Antibody Fv variants against ClpS

The target is the Clp protease adaptor ClpS from Bacteroidota.

Target sequence: MIFYNSIKDYENPKRQYEEEVLVLEDTDDVYKLIVHNDDVHTFDYVIDSLVEICKHTLEQAEQCTILIHYKGKCTVKTGSMELLKPMHEKLISRELTSEIV

Starting Fv, with heavy and light chains each numbered sequentially: VH: QVQLQQSGPRLVRPSQTLSLTCAISGDSISKTFNLWSWIRQSPSRGLEWLGRTYVHLPESNDYAVSVKSRITVNPDTSRNQFTLQLNSVTPEDTALYYCARIEPNRDSPGYGGFQYWGQGTLVTVSS VL: QSALTQPASVSGSPGQSITISCTGTSSDIGGYNTVNWYQQHPDKAPKVLLYEVSKRASGVSSRFSGSKSGNTASLTISGLQAEDQADYHCSSLDSSGLTVFGGGTKLTVL

A model of the two together, with the target as the first chain:
């Protein structure tokens, strides 16, 4: 979605204005919820958290937990800020390290 | 009982591709929690980890920096096996090659190491 | 050249205790508790002895113990026996999640 700002007009009969092109790309699922490795919580603790909070299947949670450990992080959900923010807050309350990007 | 059975050539010419296969019996390679690796051993360098595959996400495979430009590890769930391909080999790639499995310890933040190993395949790279 | 440094050889007599060191950096051994130790007899694949620095794998004698301090991990074998003559390897994950091995230590039991 693109917005234009008006170009300022002069006070004489010829109008001039400034246009500023603002590019707002409103795409579905623009944000990513990421969980980072901490070397503190057990694999089962992380798996259970992802199933309960992010609604992963057991297989998805296992996959992400392994990636968190070996890659240092994993995107556990994508979506709108409205979807991700409550998940992020619950992950933080579980003392897991997460962020929305 | 889990067994890892290796196959592949014992002699490869320089500049060719080294291909080895690790076939699994007694368990499924499709289990998401187990990780599958290739490791090689030479007198001059000892054990050298080459890479691991995430069977359901092989595009995210991890490879050792020393071989990253030449290596591919491919899972094949239909045959319950995974392969090593190492391109453009030189005599420095002469080694005893192993496939191995890590089984993470679910009750800890770590894992139990390489608990299962193939029998080893000695590959010589020479003219 | 190995990412982790081990002595090339160590020797001891039956009944003695010996220690094998494995030195890395703050980006592997110093930063994480992912040190594993493997025993390898001639013509055989390595066998895991210890994982997570000090935890013994199933069936491994309590004569084998592990620890770390700073960037150095240690494997200690007490009550040395002839069957302990083997090569010993350490490994760790690094900060990129890659596995790195030590160069290996040949233990001779005299």

All structures and binding effects described here, however plausible, are computed predictions and not measurements.

(1) Heavy P109R, in CDR-H3, ranks about level with the starting design, which remains the baseline. Proline rests against target Asp39, and its backbone hydrogen-bonds to target His69. Arginine gives up that bond, forms one to the Asp39 backbone and packs against target Asp39 and Val40. The gains and the loss appear to cancel.

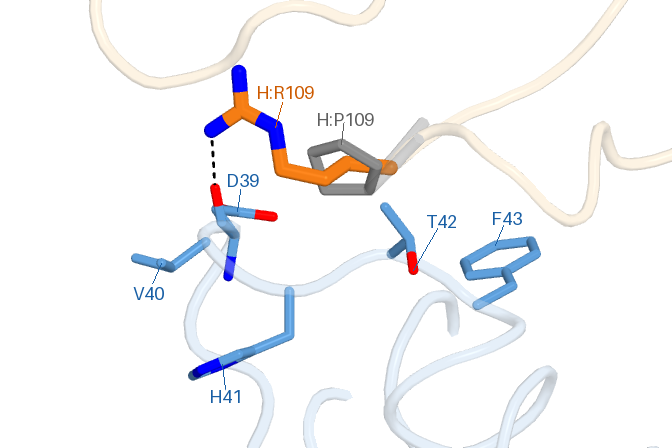
Heavy P109R, with the old side chain in gray, the new one in orange and target residues Asp39 to Phe43 in blue. Dashes in these pictures mark polar contacts in a single prediction; some don't hold up in repeat predictions, and the text doesn't count them.

(2) Heavy F33L and heavy L57N together strengthen the modelled interaction, and both enter the baseline. In CDR-H1, the smaller leucine keeps phenylalanine's contacts with target Ile47, Glu62 and Ile66 but not Phe43. Position 57, in CDR-H2, only grazes target Gln63 and Leu67 before and after. Heavy Arg106 gains a backbone hydrogen bond to target Phe43 and packing against Asp44, so CDR-H3 may settle more closely, although neither mutation can be credited alone.

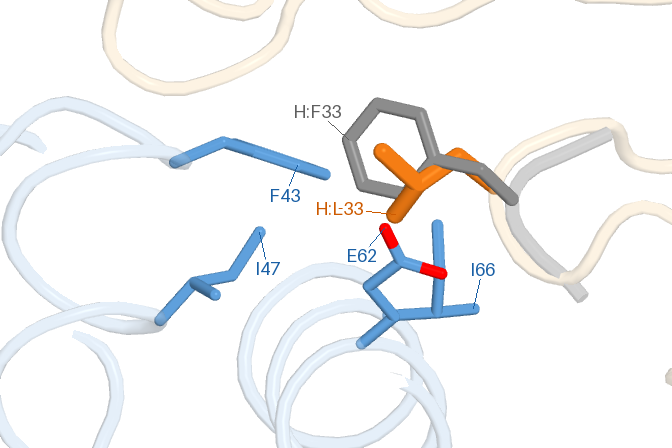
Heavy F33L with target Phe43, Ile47, Glu62 and Ile66.

(3) Heavy R106N ranks far below the baseline. This CDR-H3 arginine forms salt bridges with target Asp44 and Glu62, and its backbone bonds to that of target Phe43 and Asp44. The short, neutral asparagine hardly reaches Asp44. Heavy Ser108 also loses its bond to Phe43, and heavy Leu33 leaves target Ile47, suggesting that the arginine anchors its surroundings as well.

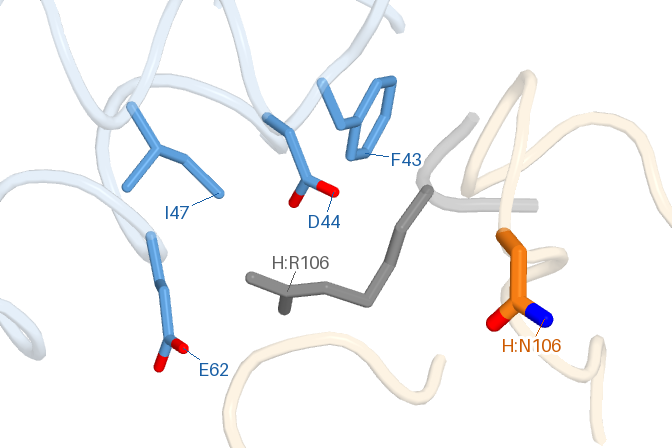
Heavy R106N with target Phe43, Asp44, Ile47 and Glu62.

(4) With heavy R106K, the modelled interaction gets much weaker. Lysine retains the positive charge but makes no lasting contact with the target. Heavy Thr32 loses its hydrogen bond to target Glu62, and heavy Leu33 again parts from target Ile47. Charge alone seems insufficient, perhaps because spanning target Asp44 and Glu62 takes arginine's broad guanidinium group.

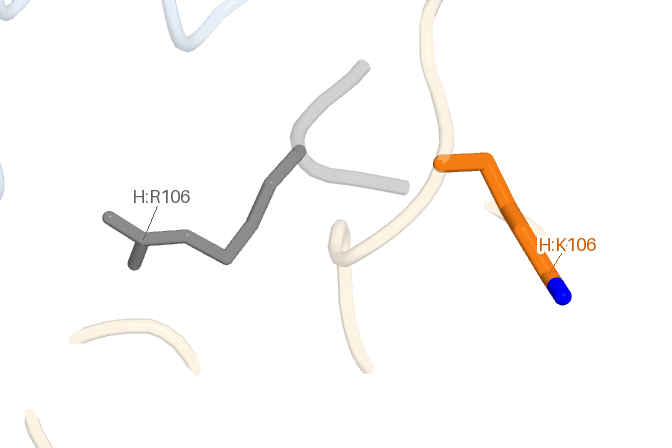
Heavy R106K, with the old binder overlaid on the new pose and no target residue near enough to draw.

(5) Heavy R52K, in CDR-H2, lowers the ranking. Both side chains lie against target Tyr70, so the contacts do not explain the drop. One possibility is that a flat guanidinium group suits the aromatic ring better than lysine's amine does.

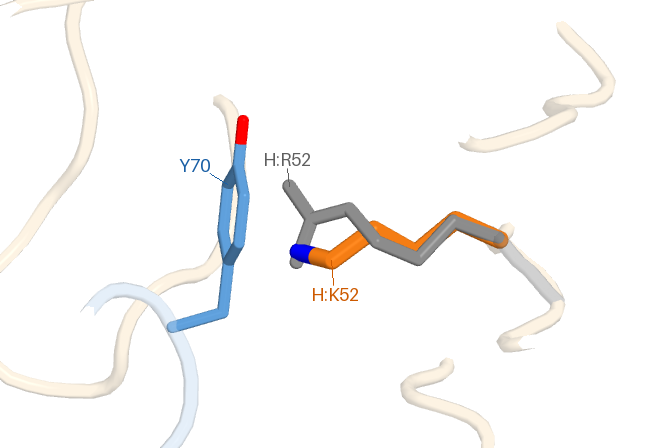
Heavy R52K beside target Tyr70, with the old binder overlaid on the new pose.

(6) The variant combining heavy R106W and heavy G110W ranks far lower. Tryptophan at 106 keeps none of arginine's salt bridges or backbone bonds. Position 110, which as glycine only brushes target Phe43 and His69, now packs against target Leu67 and Lys71, and the binder shifts its pose. Losing the arginine could account for the drop, as in variants 3 and 4, but the added bulk at 110 is not tested separately.

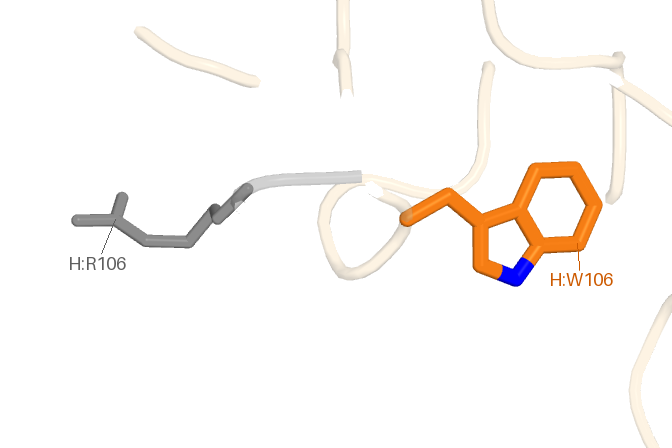
Heavy R106W, with the old binder overlaid on the new pose and no target residue within drawing range.

(7) Heavy S60D, in CDR-H2, weakens the modelled interaction. The backbone hydrogen bond to target Lys71 persists, but the new carboxylate gains no salt bridge, and heavy Arg106 loses its backbone bond to target Phe43. Since heavy Asp62 already pairs with Lys71, another acid nearby may bring a desolvation or repulsion cost with little return.

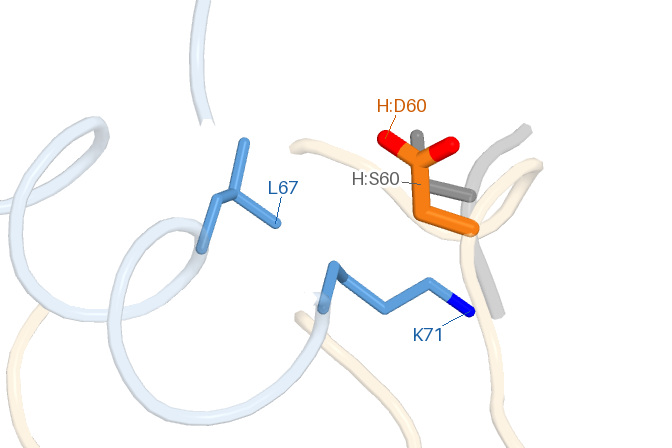
Heavy S60D with target Leu67 and Lys71.

(8) Heavy S108N ranks below the baseline. Serine's backbone hydrogen-bonds to that of target Phe43, whereas asparagine holds no stable contact, and heavy Leu33 loses touch with target Ile47. A main-chain bond can still depend on the side chain, and the larger residue probably keeps this part of CDR-H3 from sitting close.

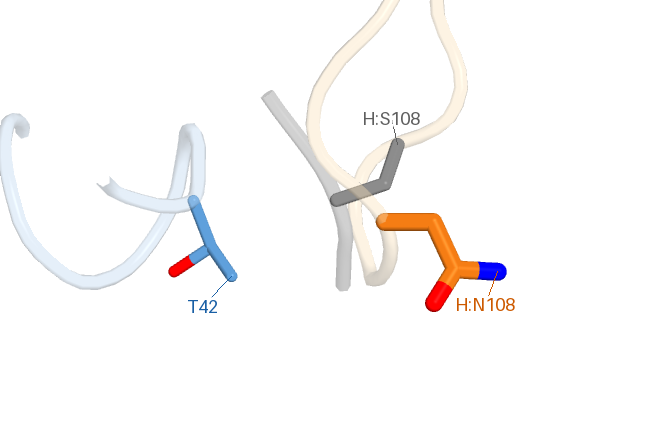
Heavy S108N with target Thr42.

(9) Pairing heavy Y54L with heavy P109N makes the modelled interaction much weaker. In CDR-H2, tyrosine covers target Ile66, Leu67, Tyr70 and Lys71, while leucine reaches only Ile66 and Leu67. Asparagine at 109 bonds to the backbone of target Asp39 but gives up proline's contacts with target Val40 and His69. Because position 109 tolerates arginine, the missing aromatic ring is the likelier cause, though this variant does not separate the mutations.

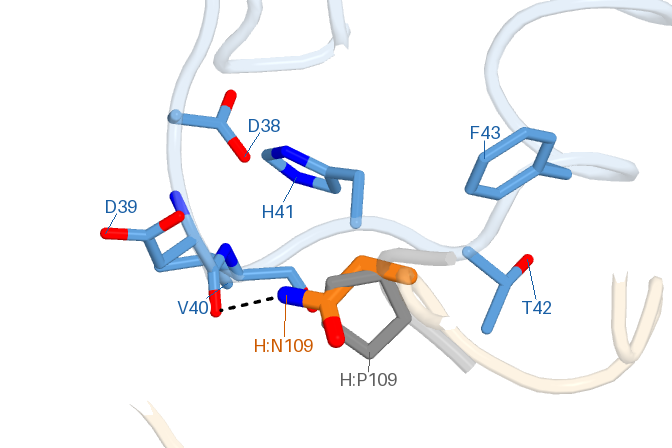
Heavy P109N with target residues Asp38 to Phe43.

(10) Heavy T32S, in CDR-H1, leaves the ranking essentially unchanged, and the baseline keeps threonine. Threonine hydrogen-bonds to target Glu62 and touches Gln63, while serine packs against both without the bond. Neither that bond nor the methyl group appears decisive.

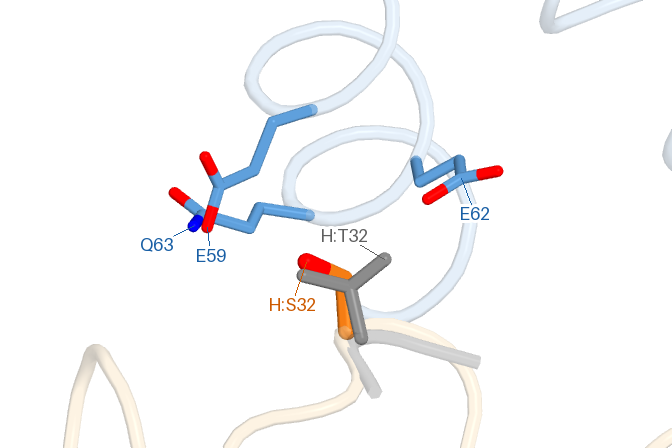
Heavy T32S with target Glu59, Glu62 and Gln63.

(11) With heavy H56S, in CDR-H2, the design ranks lower. Histidine packs against target Gln63, and serine keeps that contact while adding a hydrogen bond to it. The contacts therefore do not account for the result, and an added hydrogen bond is no guarantee of a higher rank.

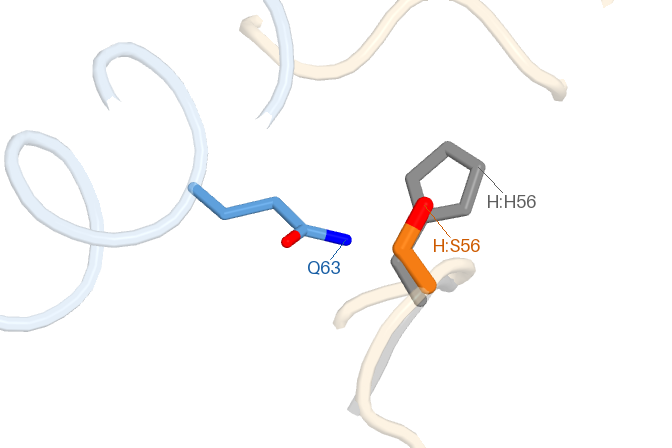
Heavy H56S with target Gln63.

(12) Light T34Y makes the modelled interaction stronger and joins the baseline. Threonine at this CDR-L1 position has no consistent contact with the target. The longer tyrosine packs against target Asp39 and His69 and hydrogen-bonds to Asp39, which light Tyr32 now touches too. This wider light-chain footprint apparently outweighs the packing lost between heavy Leu33 and target Ile47, and between heavy Tyr111 and target His69.

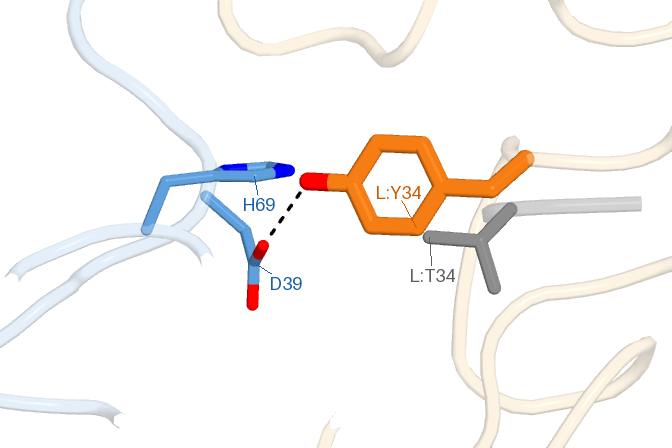
Light T34Y with target Asp39 and His69.

(13) Heavy N57H combined with light Y34F ranks far lower. Histidine gains packing and a hydrogen bond at target Gln63, where asparagine merely skims target Leu67. Phenylalanine stays against target Asp39 and His69 but lacks the hydroxyl to bond with Asp39, and light Tyr32 loses its contact there. The missing hydroxyl plausibly matters, but the histidine may also carry a cost despite its new contacts.

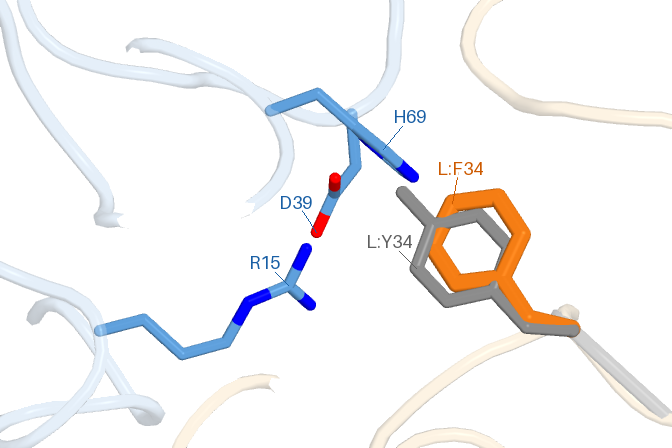
Light Y34F with target Arg15, Asp39 and His69, the old binder being overlaid on the new pose.

(14) Under light Y34V, the modelled interaction gets weaker. Valine, short and branched like the original threonine, loses the hold on target Asp39 and His69, which supports a need for reach at this position. The drop is smaller than in variant 13, hinting that the lost hydrogen bond is not the whole explanation there.

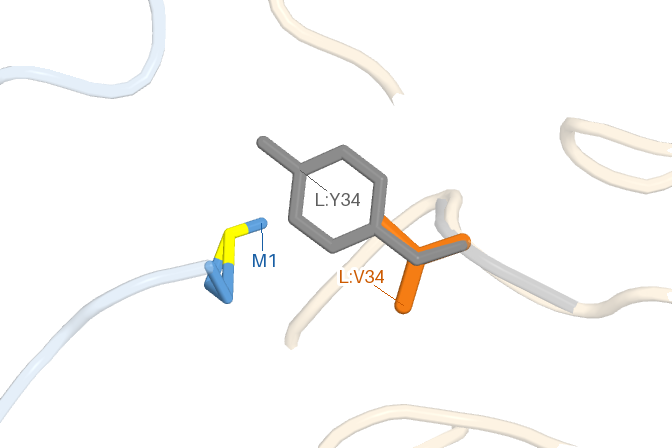
Light Y34V with target Met1, the old binder being overlaid on the new pose.

(15) Heavy Y111S, in CDR-H3, ranks higher and is carried forward. Tyrosine only packs against target Tyr70. Serine preserves that contact, hydrogen-bonds to Tyr70 and bonds through its backbone to target His69, although heavy Pro104 loses contact with target Ile66. The smaller side chain probably lets the loop approach closely enough for these polar contacts.

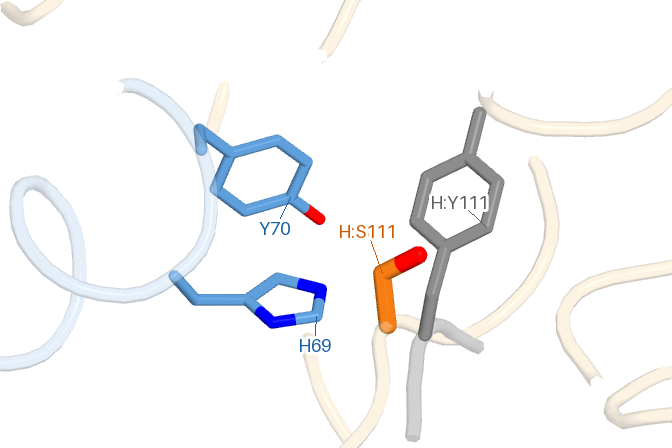
Heavy Y111S with target His69 and Tyr70.

The best design is variant 15, which carries heavy F33L, L57N and Y111S with light T34Y. It ranks far above the starting design, and its interface is predicted with confidence.

Final Fv: VH: QVQLQQSGPRLVRPSQTLSLTCAISGDSISKTLNLWSWIRQSPSRGLEWLGRTYVHNPESNDYAVSVKSRITVNPDTSRNQFTLQLNSVTPEDTALYYCARIEPNRDSPGSGGFQYWGQGTLVTVSS VL: QSALTQPASVSGSPGQSITISCTGTSSDIGGYNYVNWYQQHPDKAPKVLLYEVSKRASGVSSRFSGSKSGNTASLTISGLQAEDQADYHCSSLDSSGLTVFGGGTKLTVL

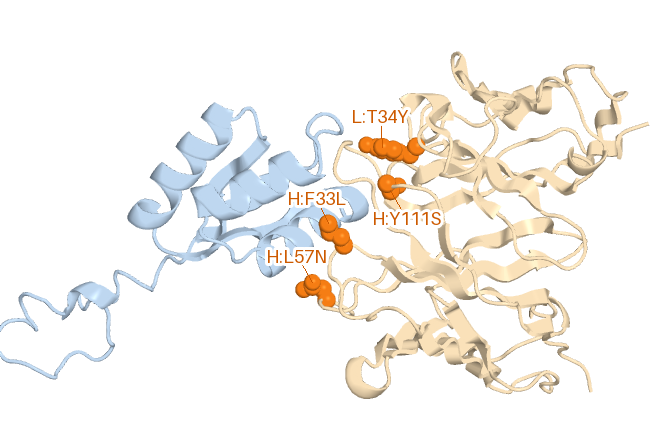
The final complex, with the target in pale blue, the binder in pale orange and side chains that differ from the start as orange spheres.

Against this target, the predictions most clearly favor arginine at heavy 106, bridging target Asp44 and Glu62 while its backbone pairs with target Phe43 and Asp44. Elsewhere in CDR-H3, they prefer a small serine at heavy 108, against target Phe43, and at heavy 111, against target His69 and Tyr70. At light 34 they favor tyrosine, which both reaches target Asp39 and His69 and offers Asp39 a hydrogen bond.

The target's helical surface from Ile66 to Lys71 is covered by heavy Leu33, Leu35, Arg52 and Tyr54 and light Leu93, with heavy Asp62 pairing with Lys71. In this region the predictions favor arginine over lysine at heavy 52, histidine over serine at heavy 56, and probably an aromatic ring at heavy 54. Heavy Leu33 and Asn57 are supported only as a pair. There is some freedom at heavy 32, which accepts serine, and heavy 109, which accepts arginine.

The predictions argue against replacing heavy Arg106, even with lysine, and against aspartate at heavy 60, asparagine at heavy 108 or a short side chain at light 34. They also disfavor the combinations of heavy Y54L with heavy P109N and of heavy N57H with light Y34F.